Target, a DUF2059 domain-containing protein from Vibrio ichthyoenteri: MILLSTMSWLSSAQESELLEKAVKTLQVVEFADTVKFTYGYLCAENDIDSDLAELCGKMDKVPNEVYYTVVAPYFAQYVTSEEMDIVLNFWQSEEGKALNAKLNYAMETGDASALTEEDFLLSENMEPEGLTKFIDTEEIQMQVNRALLKAILAY

Starting nanobody: EVQLQASGGGLVQAGGSLRLSCAASGSISFNYVVAWYRQSPGKERELVAKSFLDLTIYADSVKGRFTISNDAAKNTVDLQMNSLKPEDTAVYYCNARKPSYLKIRLFGDDVWGQGTQVTVSS

The two are predicted to dock like this:
């Protein structure tokens, strides 16, 4: 009698397709720009220590594709292919594009006054459970941030 | 949802010390960007100190005198203020922002504590 693990039966081709979909999903939500914005929060100040200075000097030089490739295996572990479809369908829709334009304006200018409670509810309602877990679980966020920092500093 | 409470303000003589504390109702981890700001009457709010991971940043006016630190046991972010001067008189506010991979969460995750008054007499 042969016992098969459901987690180990994906073919190499199926795993590659899932990772490509994860990269595409991360591209559509503009994950790399969001990470750069977050880390850039620390980089605007004088008196940056040597570790932070290296991060700040390298992060914008690192192509966005490196960010997606590094994170895609972690993303695909928690977000299913069907959940990625939900994310892709919304953020590529006219409504999602309009919301993304508001968000980009707020990131570029620091002026978030055009964002409404309705915008936050819309985004939350289109956020599948696996994506919520990926974003909101401290241990997962820790793993992802460590992988990103390593990749940026090694570039 | 994280909620913040700032405390520890008061009246102190120039040259004295105070320790401000910013208590969180939820977990503040090493992944949060945590900051202290201050606002004097008639002036705009200014950065005092900021912490992310093991990294810290100080305004030039407080560098060497103030220290921001995390107390994981108490789930607080503290600001130790030494060698206080009358120009340090202000309302001090704490703020926390969680890094996020979704843009909308960058604007929905910013949490402020109520301010605490620090008054430094000459």
């Amino acid at each position: 009698m042969i016992l098969l693990s459901t987690m180990s039966w994906l073919s190499s081709a199926q795993e590659s397709e899932l990772l490509e979909k994860a990269v595409k999903t991360l591209q559509v939500v503009e994950f790399a720009d969001t990470v750069k914005f977050t880390y850039g929060y620390l980089c605007a100040e004088n008196d940056i220590d040597s570790d932070l200075a290296e991060l700040c000097g390298k992060m914008d030089k690192v192509p966005n594709e490196v960010y997606y490739t590094v994170v895609a295996p972690y993303f695909a572990q928690y977000v299913t292919s069907e959940e990625m479809d939900i994310v892709l369908n919304f953020w590529q829709s006219e409504e999602g594009k309009a919301l993304n334009a508001k968000l980009n304006y707020a990131m570029e200018t620091g002026d978030a006054s055009a964002l409404t409670e309705e915008d936050f509810l819309l985004s939350e309602n289109m956020e599948p459970e696996g994506l919520t877990k990926f974003i909101d679980t401290e241990e997962i966020q820790m793993q992802v941030n460590r992988a990103l920092l390593k990749a940026i500093l090694a570039y | 949802e994280v909620q913040l409470q700032a405390s520890g303000g008061g009246l102190v003589q120039a040259g004295g010390s105070l320790r401000l504390s910013c208590a969180a109702s939820g977990s503040i981890s090493f992944n949060y960007v945590v900051a202290w700001y201050r606002q004097s009457p008639g002036k705009e709010r200014e950065l005092v100190a900021k912490s992310f991971l093991d990294l810290t940043i100080y305004a030039d006016s407080v560098k060497g005198r103030f220290t921001i630190s995390n107390d994981a046991a108490k789930n607080t972010v503290d600001l130790q203020m030494n060698s206080l001067k009358p120009e340090d008189t202000a309302v001090y506010y704490c703020n926390a922002r969680k890094p996020s991979y979704l843009k909308i969460r960058l604007f929905g995750d910013d949490v402020w504590g109520q301010g605490t008054q620090v008054t430094v007499s000459s």

The site is largely helical. The nanobody's CDR3 lies across hydrophobic target residues, including F31, L103, M107 and F120, and pairs with acidic ones nearby, while CDR2 meets the target's Y41, L42 and E45. Numbering is sequential along each chain, without an antibody scheme, and all mutations are in the nanobody. Nothing was assayed, so every structure and effect on binding is a model's prediction.

The first variant is K50W+R105M. K50 forms a salt bridge with target E45 and a hydrogen bond to the Y41 backbone, while R105 pairs with target E127 and D136. Binding is predicted to be preserved, and the starting design remains the current lead. W50 rests against target Y39 and L42, and M105 finds no lasting partner. The salt bridges seem dispensable, although new packing may offset their loss.

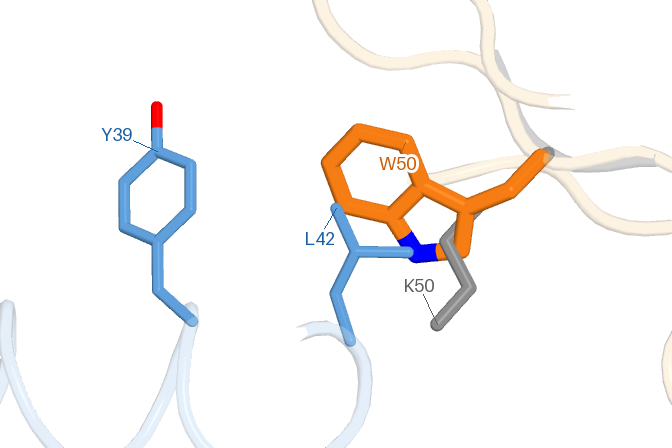
K50W near target Y39 and L42, with the old binder overlaid on the new pose (old side chain gray, new orange, target residues blue). In every panel, a dashed line is a polar contact in that particular model; the text goes by what most predictions agree on, which may be fewer bonds.

In S29Y+I104G, the serine only grazes target E138, whereas the isoleucine lies against target L103, F120 and S123. This variant may well bind as tightly as the current lead, which is retained. Y29 makes no stable contact and G104 hardly reaches the old partners, suggesting that the interface can spare this hydrophobic side chain.

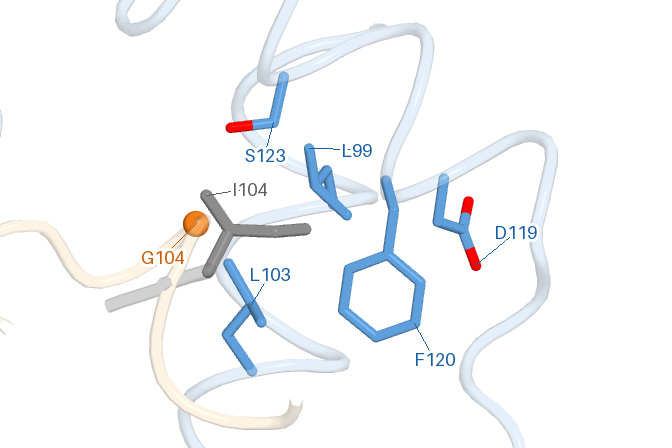
I104G with target L103, F120 and S123.

R97Q+S100N replaces an arginine that packs against and hydrogen-bonds to target Y41, and a serine that brushes target T34, T38 and I135. In silico, the pair should not alter affinity, so it is set aside. Q97 keeps the packing without the hydrogen bond, and N100 makes a backbone hydrogen bond to target T38. Contact with the tyrosine apparently needs no positive charge.

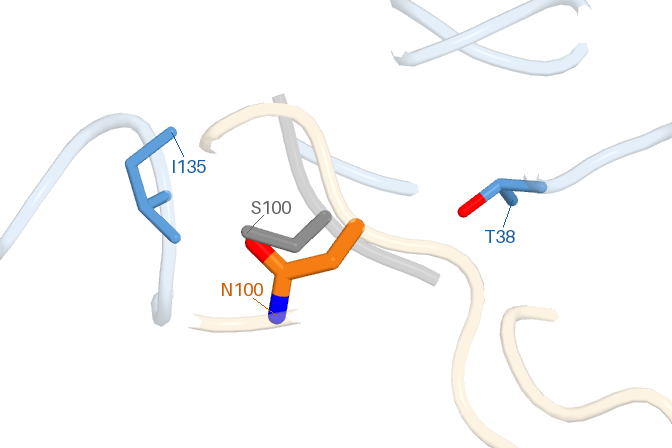
S100N beside target T38 and I135.

V33I+D54E lengthens two side chains: V33 sits against target Y41, and D54 has no consistent partner. The predicted effect on binding is an improvement, and this variant becomes the current lead. I33 now meets target L42, E54 forms a salt bridge with target R146, and the nanobody's F52 and L53 gain contacts with target N145 and R146, respectively. An extra carbon plausibly gives each side chain useful reach, but their contributions cannot be separated.

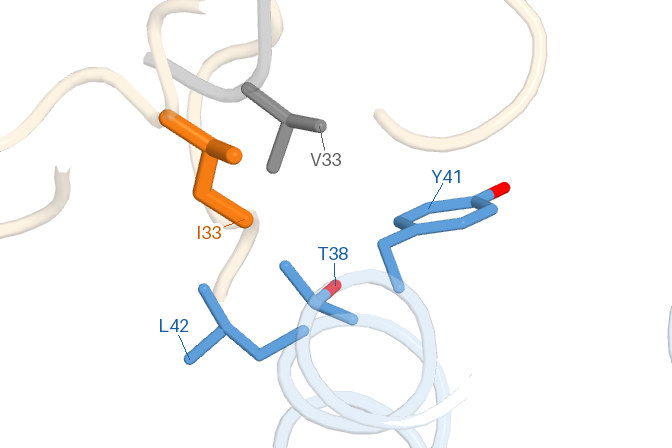
V33I among target T38, Y41 and L42.

F52H+R105L alters the ring lying against target Y39, L42 and N145, and the arginine paired with target E127 and D136. Our model suggests that recognition is unaffected, and the current lead stands. H52 retains only target L42, while L105 scarcely reaches E127. A smaller, more polar ring seems adequate at 52, and the charge at 105 again appears optional.

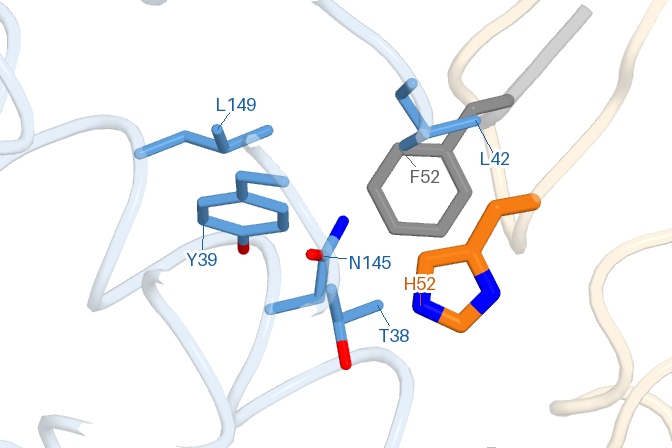
F52H with target Y39, L42 and N145.

K50V+L55P changes the lysine bonded to target Y41 and E45, along with a leucine that lightly touches the target's L52 and L55. Carrying these mutations, the modelled complex appears less stable than the current lead, and they are dropped. V50 contacts only target L42, P55 has no regular partner, and the nanobody's L53 leaves target R146. Since K50W was tolerated, proline may be distorting CDR2, though valine could also fit poorly.

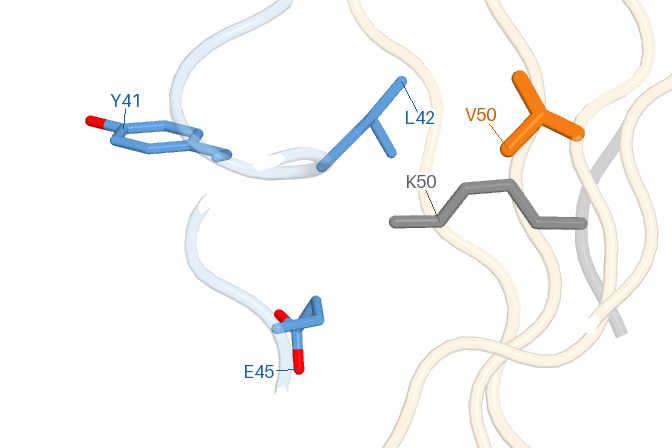
K50V near target Y41, L42 and E45.

Y101L+L102I falls in CDR3. Y101 sits among target F31, V35, F134, I135, Q141 and V144, hydrogen-bonding to the Q141 backbone, and L102 meets target V29, L131 and I135. Computed binding is preserved, leaving the current lead in place. L101 keeps target F31 and F134, and I102 keeps L131 and I135. Hydrophobic character may matter more here than exact shape or the hydroxyl.

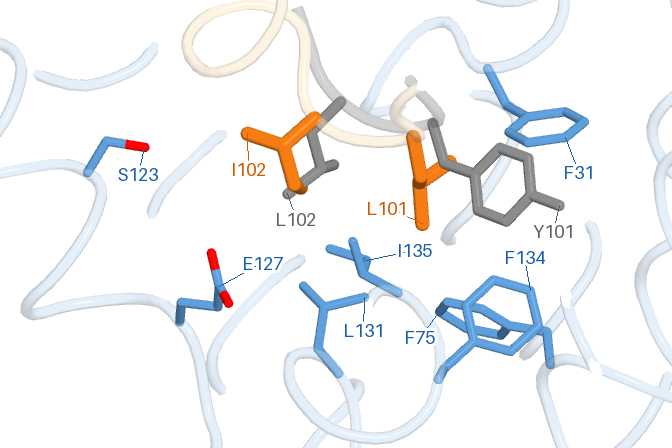
Y101L+L102I with target F31, L131, F134 and I135.

In S29Y+F30E, the serine now hydrogen-bonds to target E138, and the phenylalanine just reaches target R146. The variant is expected to bind about as tightly as the current lead and is not adopted. Y29 packs against target E138, and E30 forms a salt bridge with R146. Such exposed charge pairs often give little, because both partners must shed water.

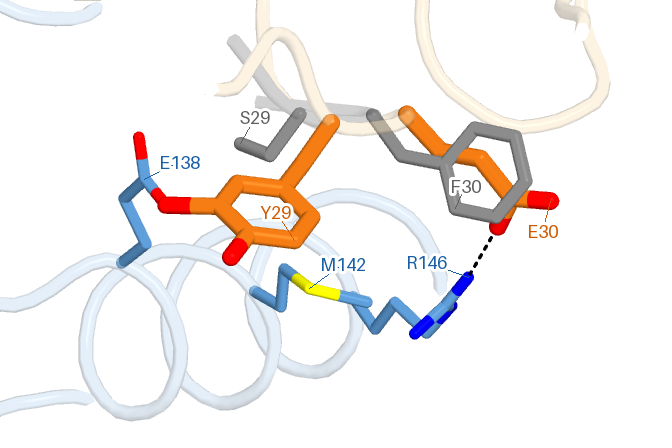
S29Y+F30E near target E138 and R146.

N31K+K103P replaces two polar residues. N31 touches target Q141 and M142 and hydrogen-bonds to N145; K103 pairs with target E30, hydrogen-bonds to N100 and N104, and lies along L103 and M107. In silico, these mutations should lower affinity, so neither is kept. K31 only skims target D136, while P103 packs against target T34, L103 and M107 without the polar bonds. Losing that network and constraining the CDR3 backbone is a likely cause, although neither mutation is isolated.

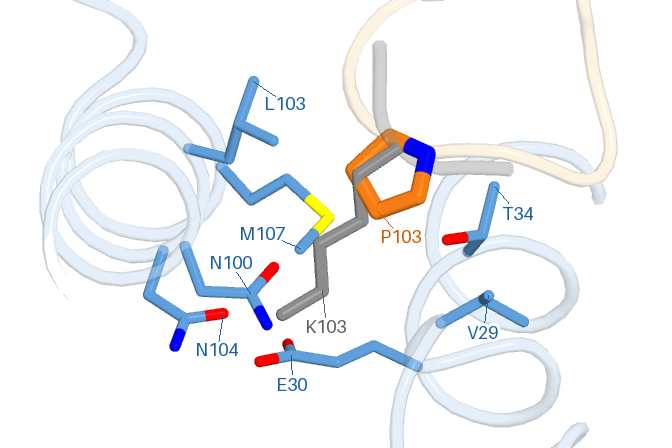
K103P with target E30, N100, L103, N104 and M107.

I57V+Y58D shortens an isoleucine resting on target L52 and replaces a tyrosine in marginal contact with target D47. Against the current lead, the predicted effect is neutral, and the pair is passed over. V57 meets target I48, D49 and L52, so the smaller side chain evidently still fits. D58 stays peripheral, which may limit repulsion from target D47.

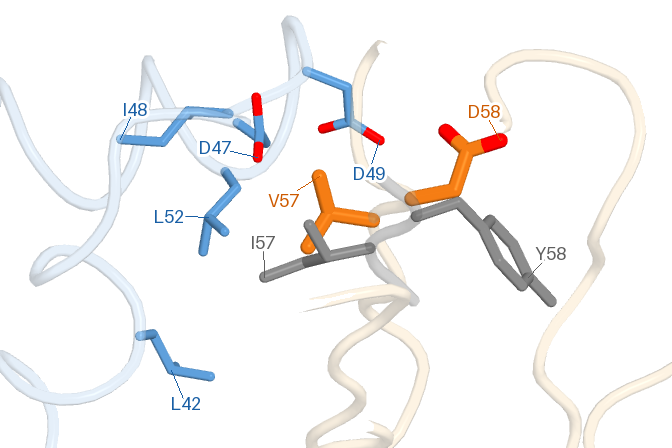
I57V+Y58D beside target D47, I48, D49 and L52.

I57V+P99A again trims the residue on target L52, and also removes a proline lying against target T38. Our model suggests that this greatly enhances recognition, making it the current lead. V57 contacts target L42 and L52, and A99 hardly touches T38. The nanobody's F30 settles on target D136, T137 and E138, while its N31 releases Q141 and N145. Local contacts do not explain so large a gain. Because I57V+Y58D was neutral, removing the proline may let CDR3 seat better, unless Y58D masked a benefit of valine.

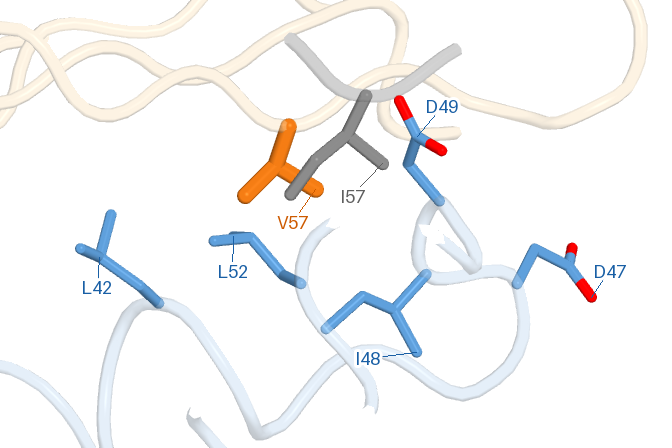
I57V with target L42 and L52.

F52A+R97I removes the ring now against target T38 and L42 and replaces the arginine on target Y41. The predicted complex appears less stable than the current lead, which is kept. A52 retains only target L42, I97 still meets Y41, and the nanobody's I33 loses L42. As histidine at 52 and glutamine at 97 were tolerated, the cause may be a gap left by alanine, the branching of isoleucine, or both.

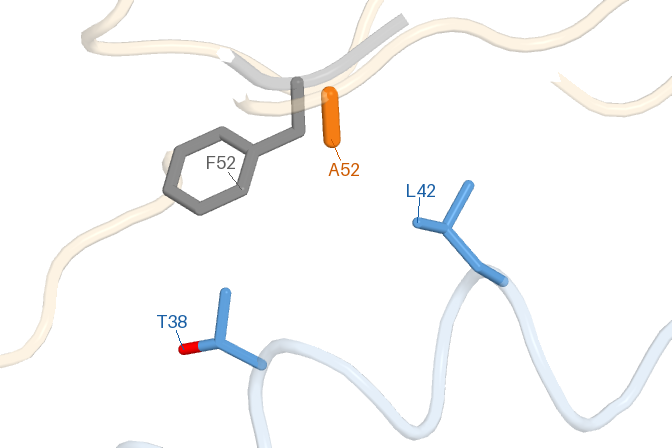
F52A beside target T38 and L42.

F30N+F107Y makes two phenylalanine positions more polar. F30 covers target D136, T137 and E138, and F107 sits among target L103, A106, M107, L115 and F120. Binding is predicted to hold steady, and the current lead is unchanged. N30 hydrogen-bonds to the backbone of target I135 and D136. Y107 keeps most of the packing and bonds to the backbone of target L103 and M107. These bonds may merely repay the cost of burying polar groups.

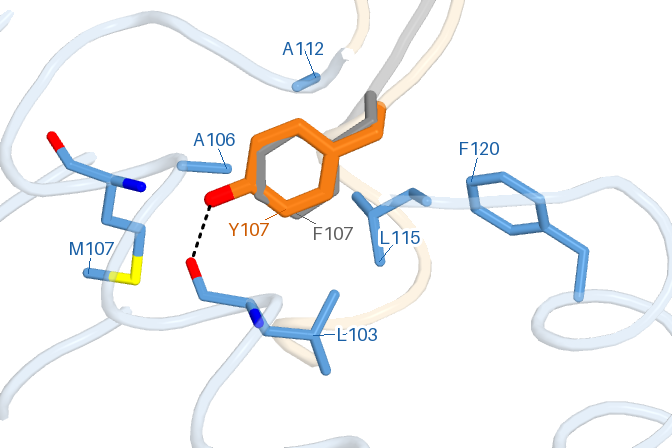
F107Y among target L103, A106, M107, L115 and F120.

K50N+Y58I changes the lysine engaging target Y41, L42 and E45, and the tyrosine at the fringe of target D47 and D49. This variant may well match the current lead in affinity, and it is not carried forward. N50 keeps only target L42, and I58 grazes target I48. The E45 salt bridge again looks dispensable, which points further toward proline as the liability in K50V+L55P.

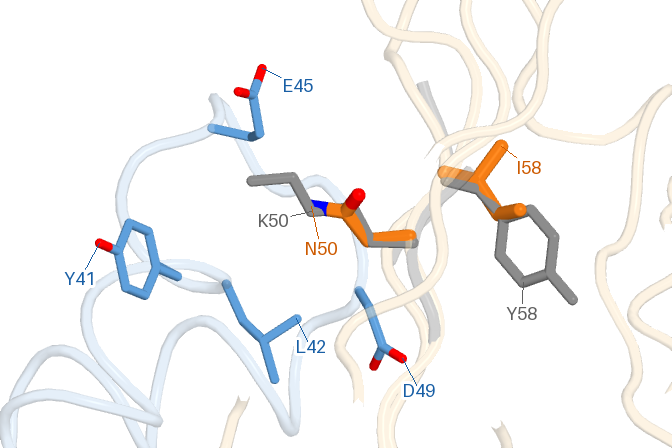
K50N+Y58I near target Y41, L42, E45 and D49.

In N31K+Y101F, the asparagine now only brushes target I135 and D136. The tyrosine lies among target F31, V35, T38, Y39 and V144, hydrogen-bonding to Y39 and N145. In silico, the pair should raise affinity, and it becomes the current lead. K31 rests against target D136, while F101 gives up the hydrogen bonds and reaches target L148. Phenylalanine may suit this mostly hydrophobic pocket, and lysine the acidic edge, though neither is tested alone. The result also makes K103P the likelier cause of the predicted loss with N31K+K103P.

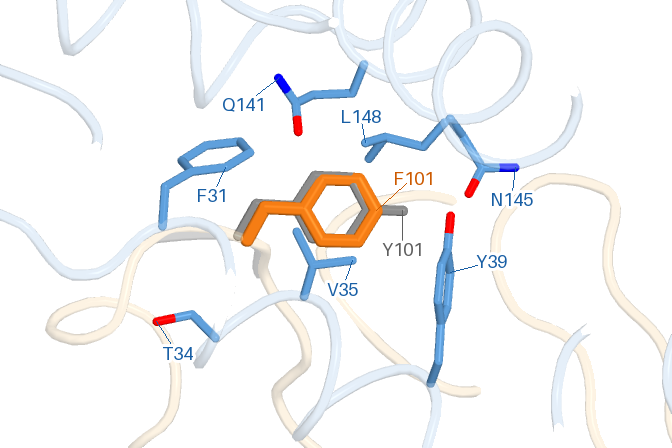
Y101F with target F31, V35, Y39, N145 and L148.

I33L+T56A alters the isoleucine against target Y41 and L42 and a threonine that scarcely meets target L52. The computed effect on binding is neutral, so the current lead stays. L33 keeps the same partners and A56 remains marginal, suggesting that either isomer can fill position 33.

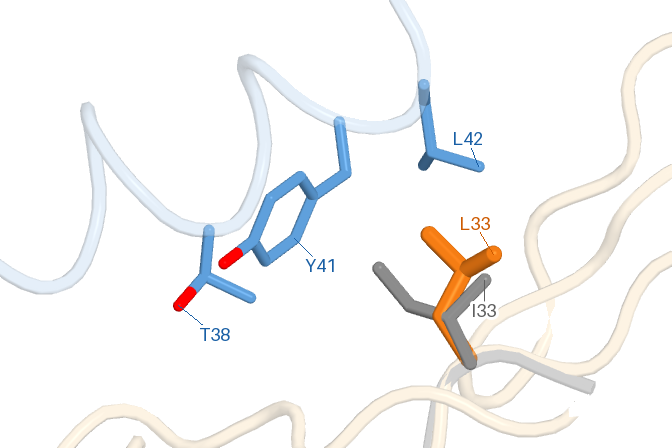
I33L beside target Y41 and L42.

The best design overall carries N31K+V33I+D54E+I57V+P99A+Y101F. It is predicted to bind far better than the starting nanobody, with a confidently modelled interface.

Final nanobody: EVQLQASGGGLVQAGGSLRLSCAASGSISFKYIVAWYRQSPGKERELVAKSFLELTVYADSVKGRFTISNDAAKNTVDLQMNSLKPEDTAVYYCNARKASFLKIRLFGDDVWGQGTQVTVSS

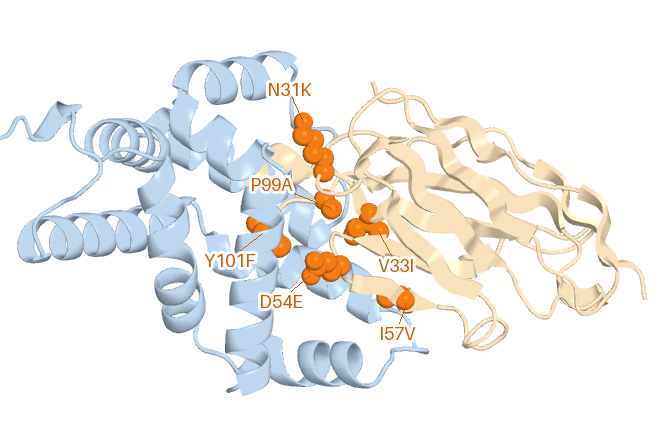
The final complex, with the target pale blue, the nanobody pale orange and side chains that differ from the start as orange spheres.

The predictions favor a binder that covers two hydrophobic regions. In CDR3, this means phenylalanine at 101 against target F31, V35 and L148, an aliphatic residue at 102 against L131 and I135, and an aromatic ring at 107 against L103 and F120. L106, never varied, lies against target F37 and M107. Around target Y41, L42 and L52, they favor isoleucine or leucine at 33, a ring at 52 and valine at 57, the last together with alanine at 99.

Among charged residues, the predictions support lysine at 103 for target E30, N100 and N104, glutamate at 54 for R146, and lysine at 31 near D136. The salt bridges from 50 and 105 appear replaceable, and additional polar bonds do not reliably help. Proline at 55 or 103, and alanine at 52 combined with isoleucine at 97, are best avoided, bearing in mind that all these preferences are inferred from paired mutations.